The target is the putative sugar epimerase YhfK from Pseudomonadota: MKVLVIGATGGVGSRLVPMLVESGHEVHGLHRHPEQAKALQRQGATPHAGDLMEMQVADYRAAVRGMDAVVFSAGAGGAGEAQASRIDGDAPEVMVQAMQAEGVGRLVVVSVFPEAGRARQVSDTFEHYMACKKRADVAVARSGLDWVILRPGTLISEDGDGAVTAARVAPYGDVARGDVAAAIAAVLERPWLRWEAVELTDGDVPVGDALDTFRR

The starting design is a 70-residue minibinder: GVGDLKWRVKFALDLFLISTKDEEKRKKAEKLLNEAKTKDLDEEELEEMVDEAREELGDAWTDIYENMGV

This is the structural model for those sequences.
């Protein structure tokens, strides 16, 4: 498939891109800074420049045009409230509009466990982030696209072992960024898997087998 | 700016508190987060809090703070 990865240079994205290339996909990676283009090219991807803080619907339309699938694995990453609002909150809705306009139907979004932080008294900062992710999830779920929303627990900067817990409802826990990447790759191999929110944590089930339990 | 640094520090502390299993580090992180929430800290004071968190909360917090995001 021809796959656009938004967030291609992030923790999940940088692990996902080589997996998709090795599986034989034509991978296109969105990146902000020119120096990131070389890293994407070394991984076997086609770099596309774009700044999520500045991109409008026309920019998203140009980026998604001709793709078979889009992966949204971007976030503000603690950069600030405006960045969280724009990237985590608004960008998925604008991207969905662009995908609809260009006839691109396959979408995987990296979201968040809705119960993250519920066992603790979190700050207004984290509550704002959670509200942004919810708003984005609603836009995706209402899109009519062949969407999957991945809801990882706490992301750990590791490659993982390809084994997870994946279910519609799962206990909260940690998950390696590499296992989230493996889950995205496995979703893309399963065109029947759509219109599902998947809670994703560390576990002992090979990711493909875990996702196959969603089969109706 | 100071607002962006405050956001980053609070977000990293929230993430640490959600993930940590170390009760002593949890208590320290809760104290730091409460200070960040209730005090009008300037940029220098927030940077000092980051340094304190690196020392008191260790590599797990440092990994979170340096590698926030998806």
């Amino acid at each position: 498939m021809k796959v656009l990865v938004i967030g291609a240079t992030g923790g999940v994205g940088s692990r996902l891109v080589p997996m998709l290339v090795e599986s034989g996909h034509e991978v296109h990676g969105l990146h902000r800074h020119p120096e990131q283009a070389k890293a994407l090219q070394r991984q076997g991807a086609t770099p596309h420049a774009g700044d999520l803080m500045e991109m409008q619907v026309a920019d998203y339309r140009a980026a998604v045009r001709g793709m078979d699938a889009v992966v949204f694995s971007a976030g503000a990453g603690g950069a600030g409230e405006a960045q969280a609002s724009r990237i985590d909150g608004d960008a998925p809705e604008v991207m969905v509009q662009a995908m609809q306009a260009e006839g691109v139907g396959r979408l995987v979004v990296v979201s968040v466990f809705p119960e993250a932080g519920r066992a603790r008294q979190v700050s207004d900062t984290f509550e704002h982030y959670m509200a942004c992710k919810k708003r984005a999830d609603v836009a995706v779920a209402r899109s009519g696209l062949d969407w999957v929303i991945l809801r990882p627990g706490t992301l750990i900067s590791e490659d993982g072992d390809g084994a997870v817990t994946a279910a519609r409802v799962a206990p909260y826990g940690d998950v390696a960024r590499g296992d989230v990447a493996a889950a995205i790759a496995a979703v893309l191999e399963r065109p029947w898997l759509r219109w599902e929110a998947v809670e994703l944590t560390d576990g002992d089930v090979p990711v493909g087998d875990a996702l196959d339990t969603f089969r109706r | 700016g100071v607002g962006d640094l405050k956001w980053r520090v609070k977000f990293a502390l929230d993430l640490f508190l959600i993930s940590t299993k170390d009760e002593e580090k949890r208590k320290k992180a809760e104290k730091l987060l409460n200070e960040a929430k209730t005090k009008d800290l300037d940029e220098e004071e927030l940077e000092e809090m980051v340094d304190e968190a690196r020392e008191e909360l260790g590599d797990a917090w440092t990994d979170i703070y340096e590698n926030m995001g998806v």

The site combines a glycine-rich target loop, Gly77 to Gly80, with a stretch that runs from Arg120 into a helix bearing Thr125, Phe126 and Tyr129. The binder lays its first helix across this surface, presenting Trp7, Phe11, Asp14 and Ile18, while its C-terminal tail reaches the target's Gly11, Val12 and Arg177. All structures and binding outcomes described here are computational estimates, and none has been measured.

The first variant carries D4E and is predicted to bind better than the starting design. Asp4, early in the binder's first helix, only grazes the glycine-rich loop and Gln83 of the target, whereas the longer glutamate forms a hydrogen bond to Gln83. Elsewhere, binder Arg26 stops packing against target Arg120. The gain may come from the added reach, or simply from glutamate suiting a helix better than aspartate does. This variant becomes the running best.

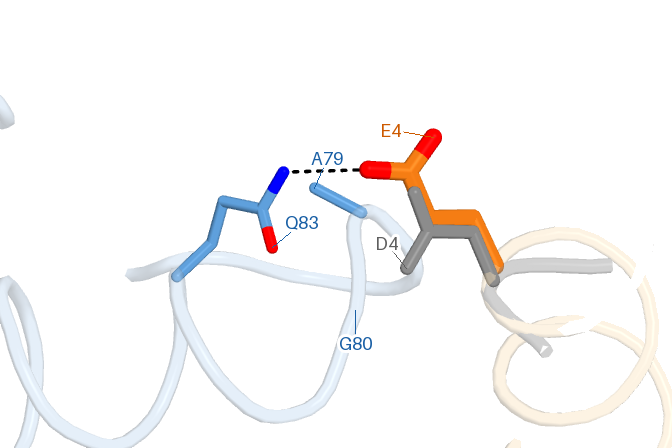
D4E is shown with the old side chain in gray, the new one in orange, and target Ala79, Gly80 and Gln83 in blue. In every panel, a dashed line is a polar contact in that particular model; the text follows the consensus of the predictions, so the two can differ.

With I18K, the design is expected to be a far weaker binder than the running best. Ile18, near the other end of the first helix, sits among the target's Gly117, Val122, Phe126 and Tyr172. The lysine variant cannot be placed reliably on the target, so its contacts are unknown. A charged group probably fares badly in these largely nonpolar surroundings, and isoleucine stays.

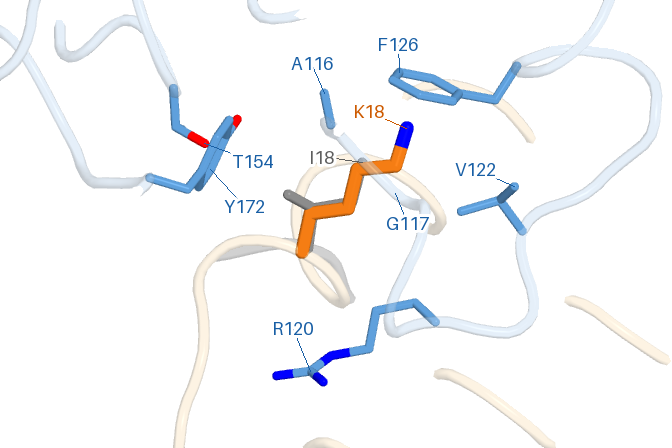
I18K is laid onto the earlier design's pose, among target Gly117, Val122, Phe126 and Tyr172.

F11V is predicted to diminish binding sharply. From the middle of the first helix, Phe11 rests against target Gly77, Thr125, Phe126 and Tyr129. No dependable arrangement of the complex emerges with valine. Short and branched at its β carbon, valine is presumably unable to span the distance to the target's aromatic rings, and the mutation is dropped.

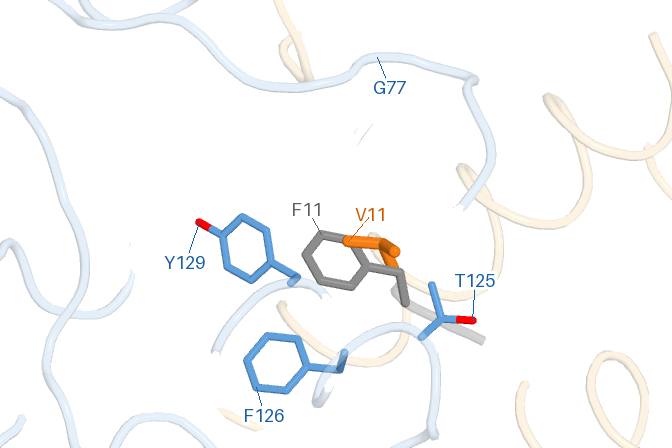
F11V appears beside target Gly77, Thr125, Phe126 and Tyr129.

Removing the same side chain altogether, in F11G, brings a large predicted loss. Of the ring's former partners, Gly11 retains only a faint contact with Thr125. Binder Lys10 and Leu15 pick up packing against target Ser123 and Phe126, respectively, while binder Val70 leaves target Ala74. Glycine likely opens a cavity in the interface and loosens the helix as well, so Phe11 is kept.

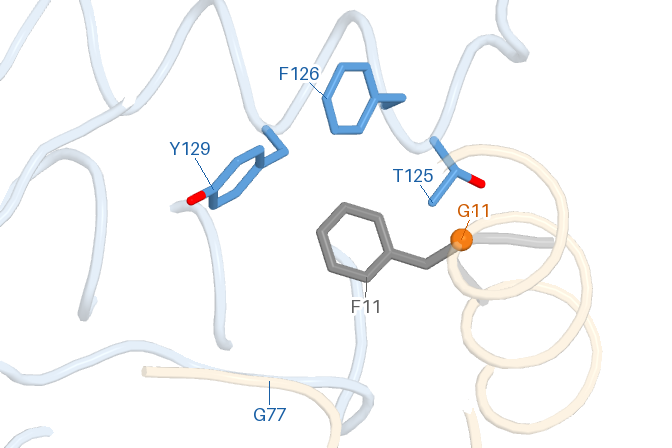
F11G is drawn with the target's Gly77, Thr125, Phe126 and Tyr129.

The D42S variant is predicted to bind more tightly. Position 42 lies in a binder loop, and neither aspartate nor serine has a lasting contact with the target, so the interface offers no explanation. An effect on the loop's shape, or on the charge of this acidic stretch, is possible. D42S joins D4E in the running best.

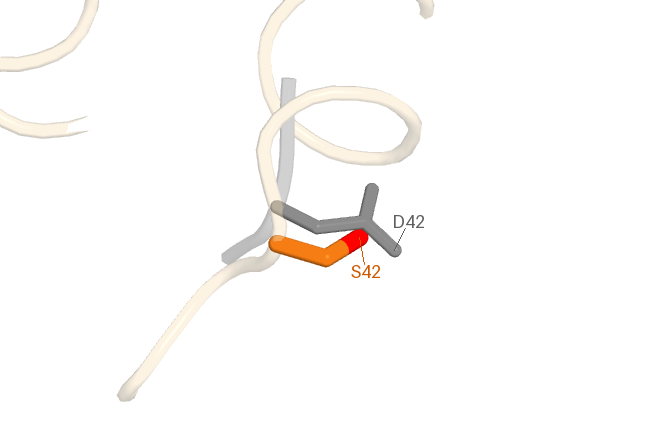
D42S is shown in its binder loop, with no target residue near enough to draw.

E4A leaves predicted binding essentially unchanged. In the current running best, Glu4 only brushes target Gly78, Ala79 and Gln83, and alanine stays loosely near the first two. Binder Trp7 gains a hydrogen bond to the backbone of target Gly77. The bond to Gln83 thus seems dispensable, and since alanine and glutamate both favor helices, the earlier gain may owe more to the removal of aspartate. The running best retains Glu4.

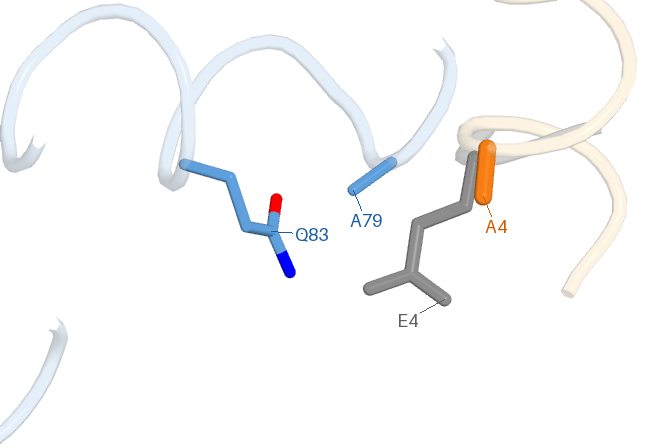
E4A is seen next to target Ala79 and Gln83.

W7T is predicted to bind worse. The broad indole of binder Trp7 bridges both sides of the site, covering target Gly78, Gly80, Glu81 and Ala84 as well as Thr125 and His128. Threonine merely skims the glycine-rich loop and Thr125. Binder Arg8 and Met68 also lose their hold on target Gly78, although Phe11 now meets it, and binder Lys10 comes away from target Thr125. A small side chain apparently cannot replace so much surface, and tryptophan remains.

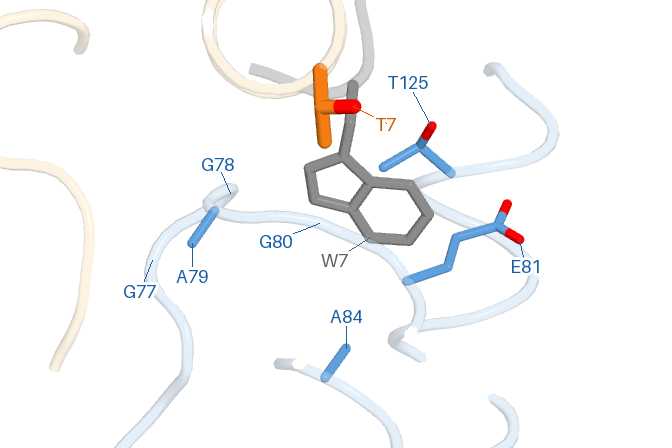
W7T is shown against target Gly77 to Glu81, Ala84 and Thr125.

The K21N variant is expected to be a weaker binder. Lys21 lies in the loop after the binder's first helix, and neither it nor asparagine holds a persistent contact with the target in this comparison. The contacts therefore leave the result unexplained, though losing a positive charge in the vicinity of target Asp174 could matter. The mutation is not carried forward.

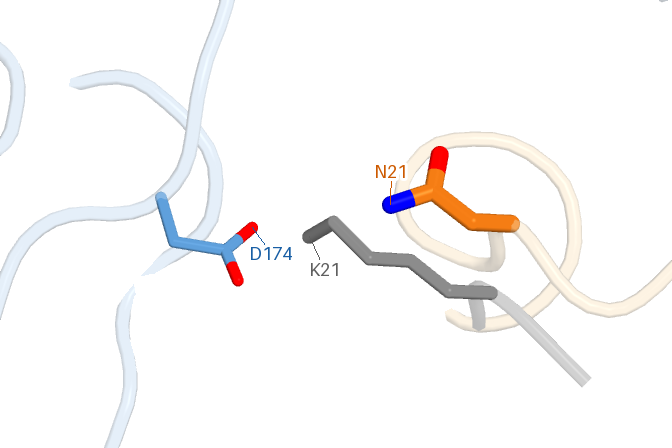
K21N is drawn together with target Asp174.

For F11L, the prediction is weaker binding. Leucine preserves the packing against target Thr125 and Phe126 but gives up Gly77 and Tyr129. Binder Ile18 and Val70 also part from target Val122 and Ala74, respectively, while binder Glu4 settles against target Ala79 and binder Asp63 hydrogen-bonds to target Ser157. Hydrophobic character alone seems insufficient when the side chain stops short of Tyr129, and the running best is unchanged.

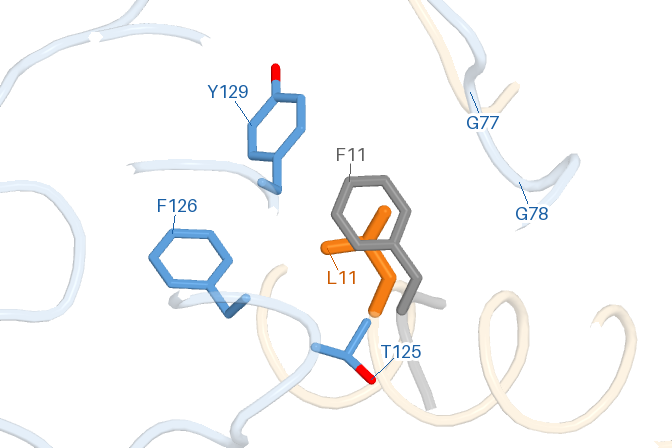
F11L faces target Gly77, Gly78, Thr125, Phe126 and Tyr129.

F11M is predicted to bind about as well as the running best. Methionine lacks the ring's contact with target Gly77 but reaches Thr125, Phe126 and Tyr129. The shifts at binder Ile18, Asp63 and Val70 resemble those seen with leucine, and binder Leu15 additionally leans on target Phe126. Taken together, the substitutions at position 11 suggest that nonpolar reach as far as Tyr129 matters more than aromaticity. With no clear advantage to methionine, Phe11 stays.

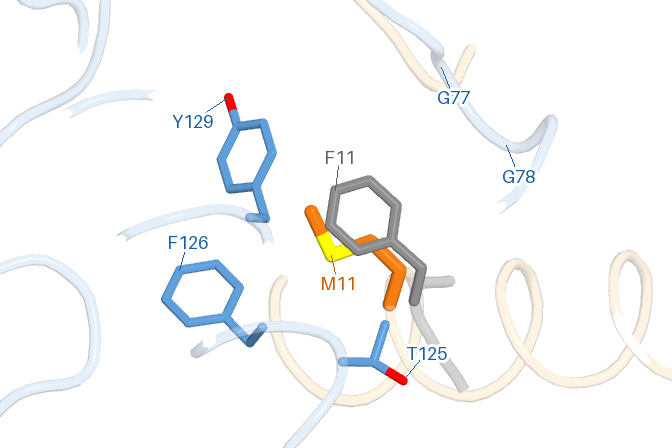
F11M is set beside target Gly77, Gly78, Thr125, Phe126 and Tyr129.

L33K, in the binder's second helix, gives a predicted loss. Leu33 lies against target Ser123, whereas lysine instead donates a hydrogen bond to the backbone of target Gln121. Binder Lys37 also loses Ser123 and binder Phe11 loses Gly77, although binder Leu15 gains Phe126. A hydrogen bond from a flexible side chain, made in competition with water, may be poor compensation for the packing around Ser123. Leucine is retained.

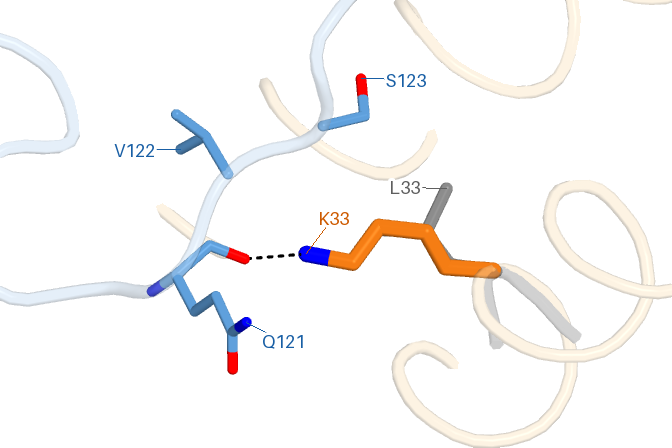
L33K appears alongside target Gln121, Val122 and Ser123.

K21Y is predicted to bind more weakly. Like the lysine it replaces, tyrosine forms no stable contact with the target, so again there is no direct structural explanation. That both a small amide and a large aromatic residue fall short hints that the lysine itself, perhaps through its charge, is useful. Lys21 remains in place.

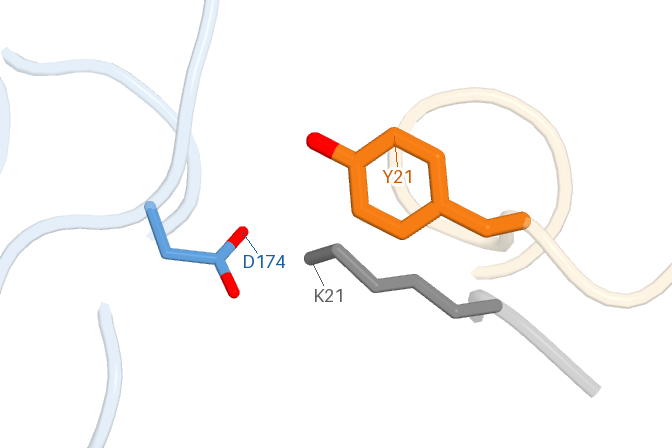
K21Y is shown with the target's Asp174.

The mutation S19Q is predicted to diminish binding. At the end of the binder's first helix, serine and glutamine both rest on target Thr154. Farther away, binder Lys10 gains a hydrogen bond to target Thr125, and binder Val70 loses contact with target Ala74. These changes do not clearly account for the outcome, though the larger side chain may be harder to accommodate. Serine is kept.

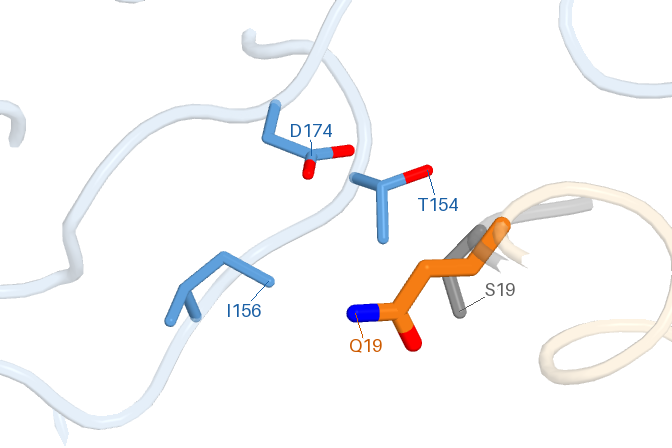
S19Q is drawn near target Thr154, Ile156 and Asp174.

L17I is predicted to boost binding. Leu17, in the binder's first helix, engages target Arg120 through a backbone hydrogen bond, whereas isoleucine packs against that residue. The two side chains are isomers, which points to shape as the cause: branching closer to the backbone may fit better against the arginine, whose stem offers nonpolar surface. L17I enters the running best alongside D4E and D42S.

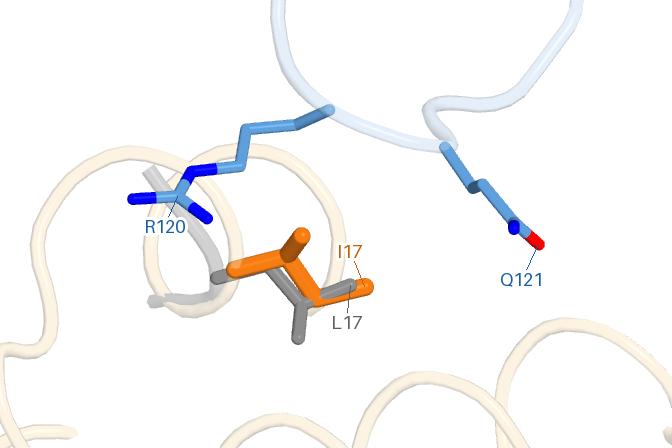
L17I is seen with target Arg120 and Gln121.

On this background, I18S is predicted to bind far worse. Serine keeps the contact with target Tyr172 but abandons Gly117, Val122 and Phe126. A salt bridge between binder Lys21 and target Asp174, present in the new running best, also disappears, while binder Asp63 gains hydrogen bonds and packing with target Ser157. As with lysine at position 18, the likely lesson is that this patch needs filling with hydrocarbon. Ile18 stays.

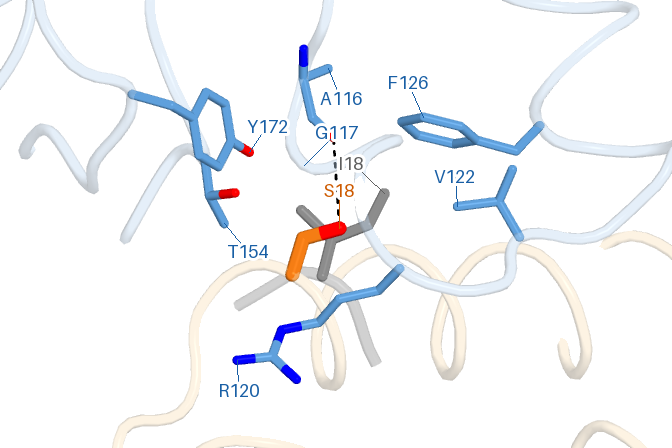
I18S is shown among target Gly117, Val122, Phe126 and Tyr172.

I17W is expected to yield a much weaker binder. Tryptophan maintains the packing on target Arg120 and extends it to Gln121, and new hydrogen bonds link binder Lys37 to the Gln121 backbone and binder Asp63 to target Ser157. However, binder Asp14 loses its hydrogen bond to the backbone of target Phe126, the Lys21 salt bridge to target Asp174 breaks, and binder Arg26, which had returned to Arg120, no longer rests on it. The bulky ring plausibly disturbs the seating of the helix, and Ile17 is retained.

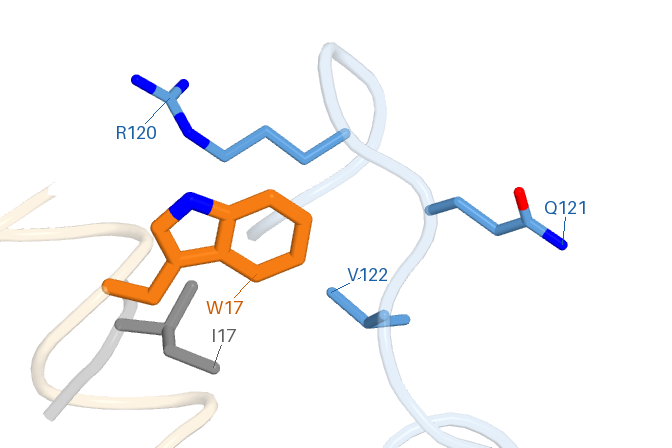
I17W is drawn beside target Arg120, Gln121 and Val122.

The best design overall is D4E+L17I+D42S: GVGELKWRVKFALDLFIISTKDEEKRKKAEKLLNEAKTKDLSEEELEEMVDEAREELGDAWTDIYENMGV

It is predicted to bind far better than the starting design, and its interface is modelled with confidence.

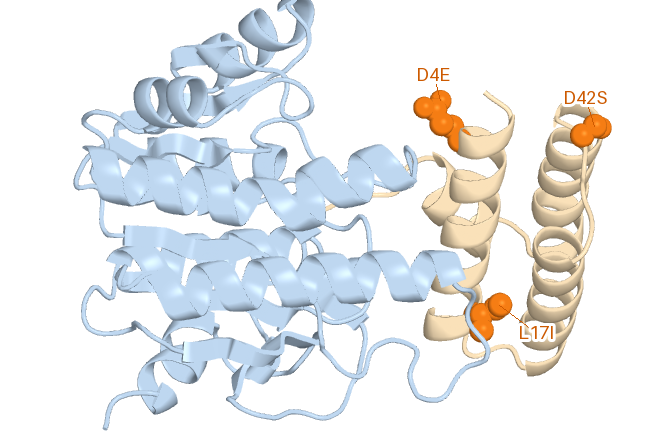
The whole final complex is shown with the target in pale blue, the binder in pale orange, and the side chains of Glu4, Ile17 and Ser42 as orange spheres.

Against this target, the predictions favor a helix with well-fitted hydrophobic side chains at binder positions 7, 11 and 18. Position 7 suits a broad tryptophan spanning the target's glycine-rich loop and Thr125. Position 11 calls for phenylalanine or methionine, long enough to reach target Tyr129, and position 18 for a nonpolar residue such as isoleucine against target Val122, Phe126 and Tyr172. In the model, binder Asp14 adds hydrogen bonds to target Ser123 and Phe126, binder Lys10 pairs with target Asp124, and the tail's backbone bonds to target Gly11 and Arg177, although no variant tests these residues directly.

Around that core, the predictions prefer a binder with isoleucine at 17, serine at 19, lysine at 21 and leucine at 33. Glutamate and alanine serve about equally at 4, and serine is favored over aspartate at 42 for reasons the contacts do not reveal. The changes to avoid are shrinking the hydrophobic anchors, placing polar or charged groups at 18, and adding bulk at 17 or 19, since new contacts at the rim are not predicted to make up for a poorer fit along the first helix.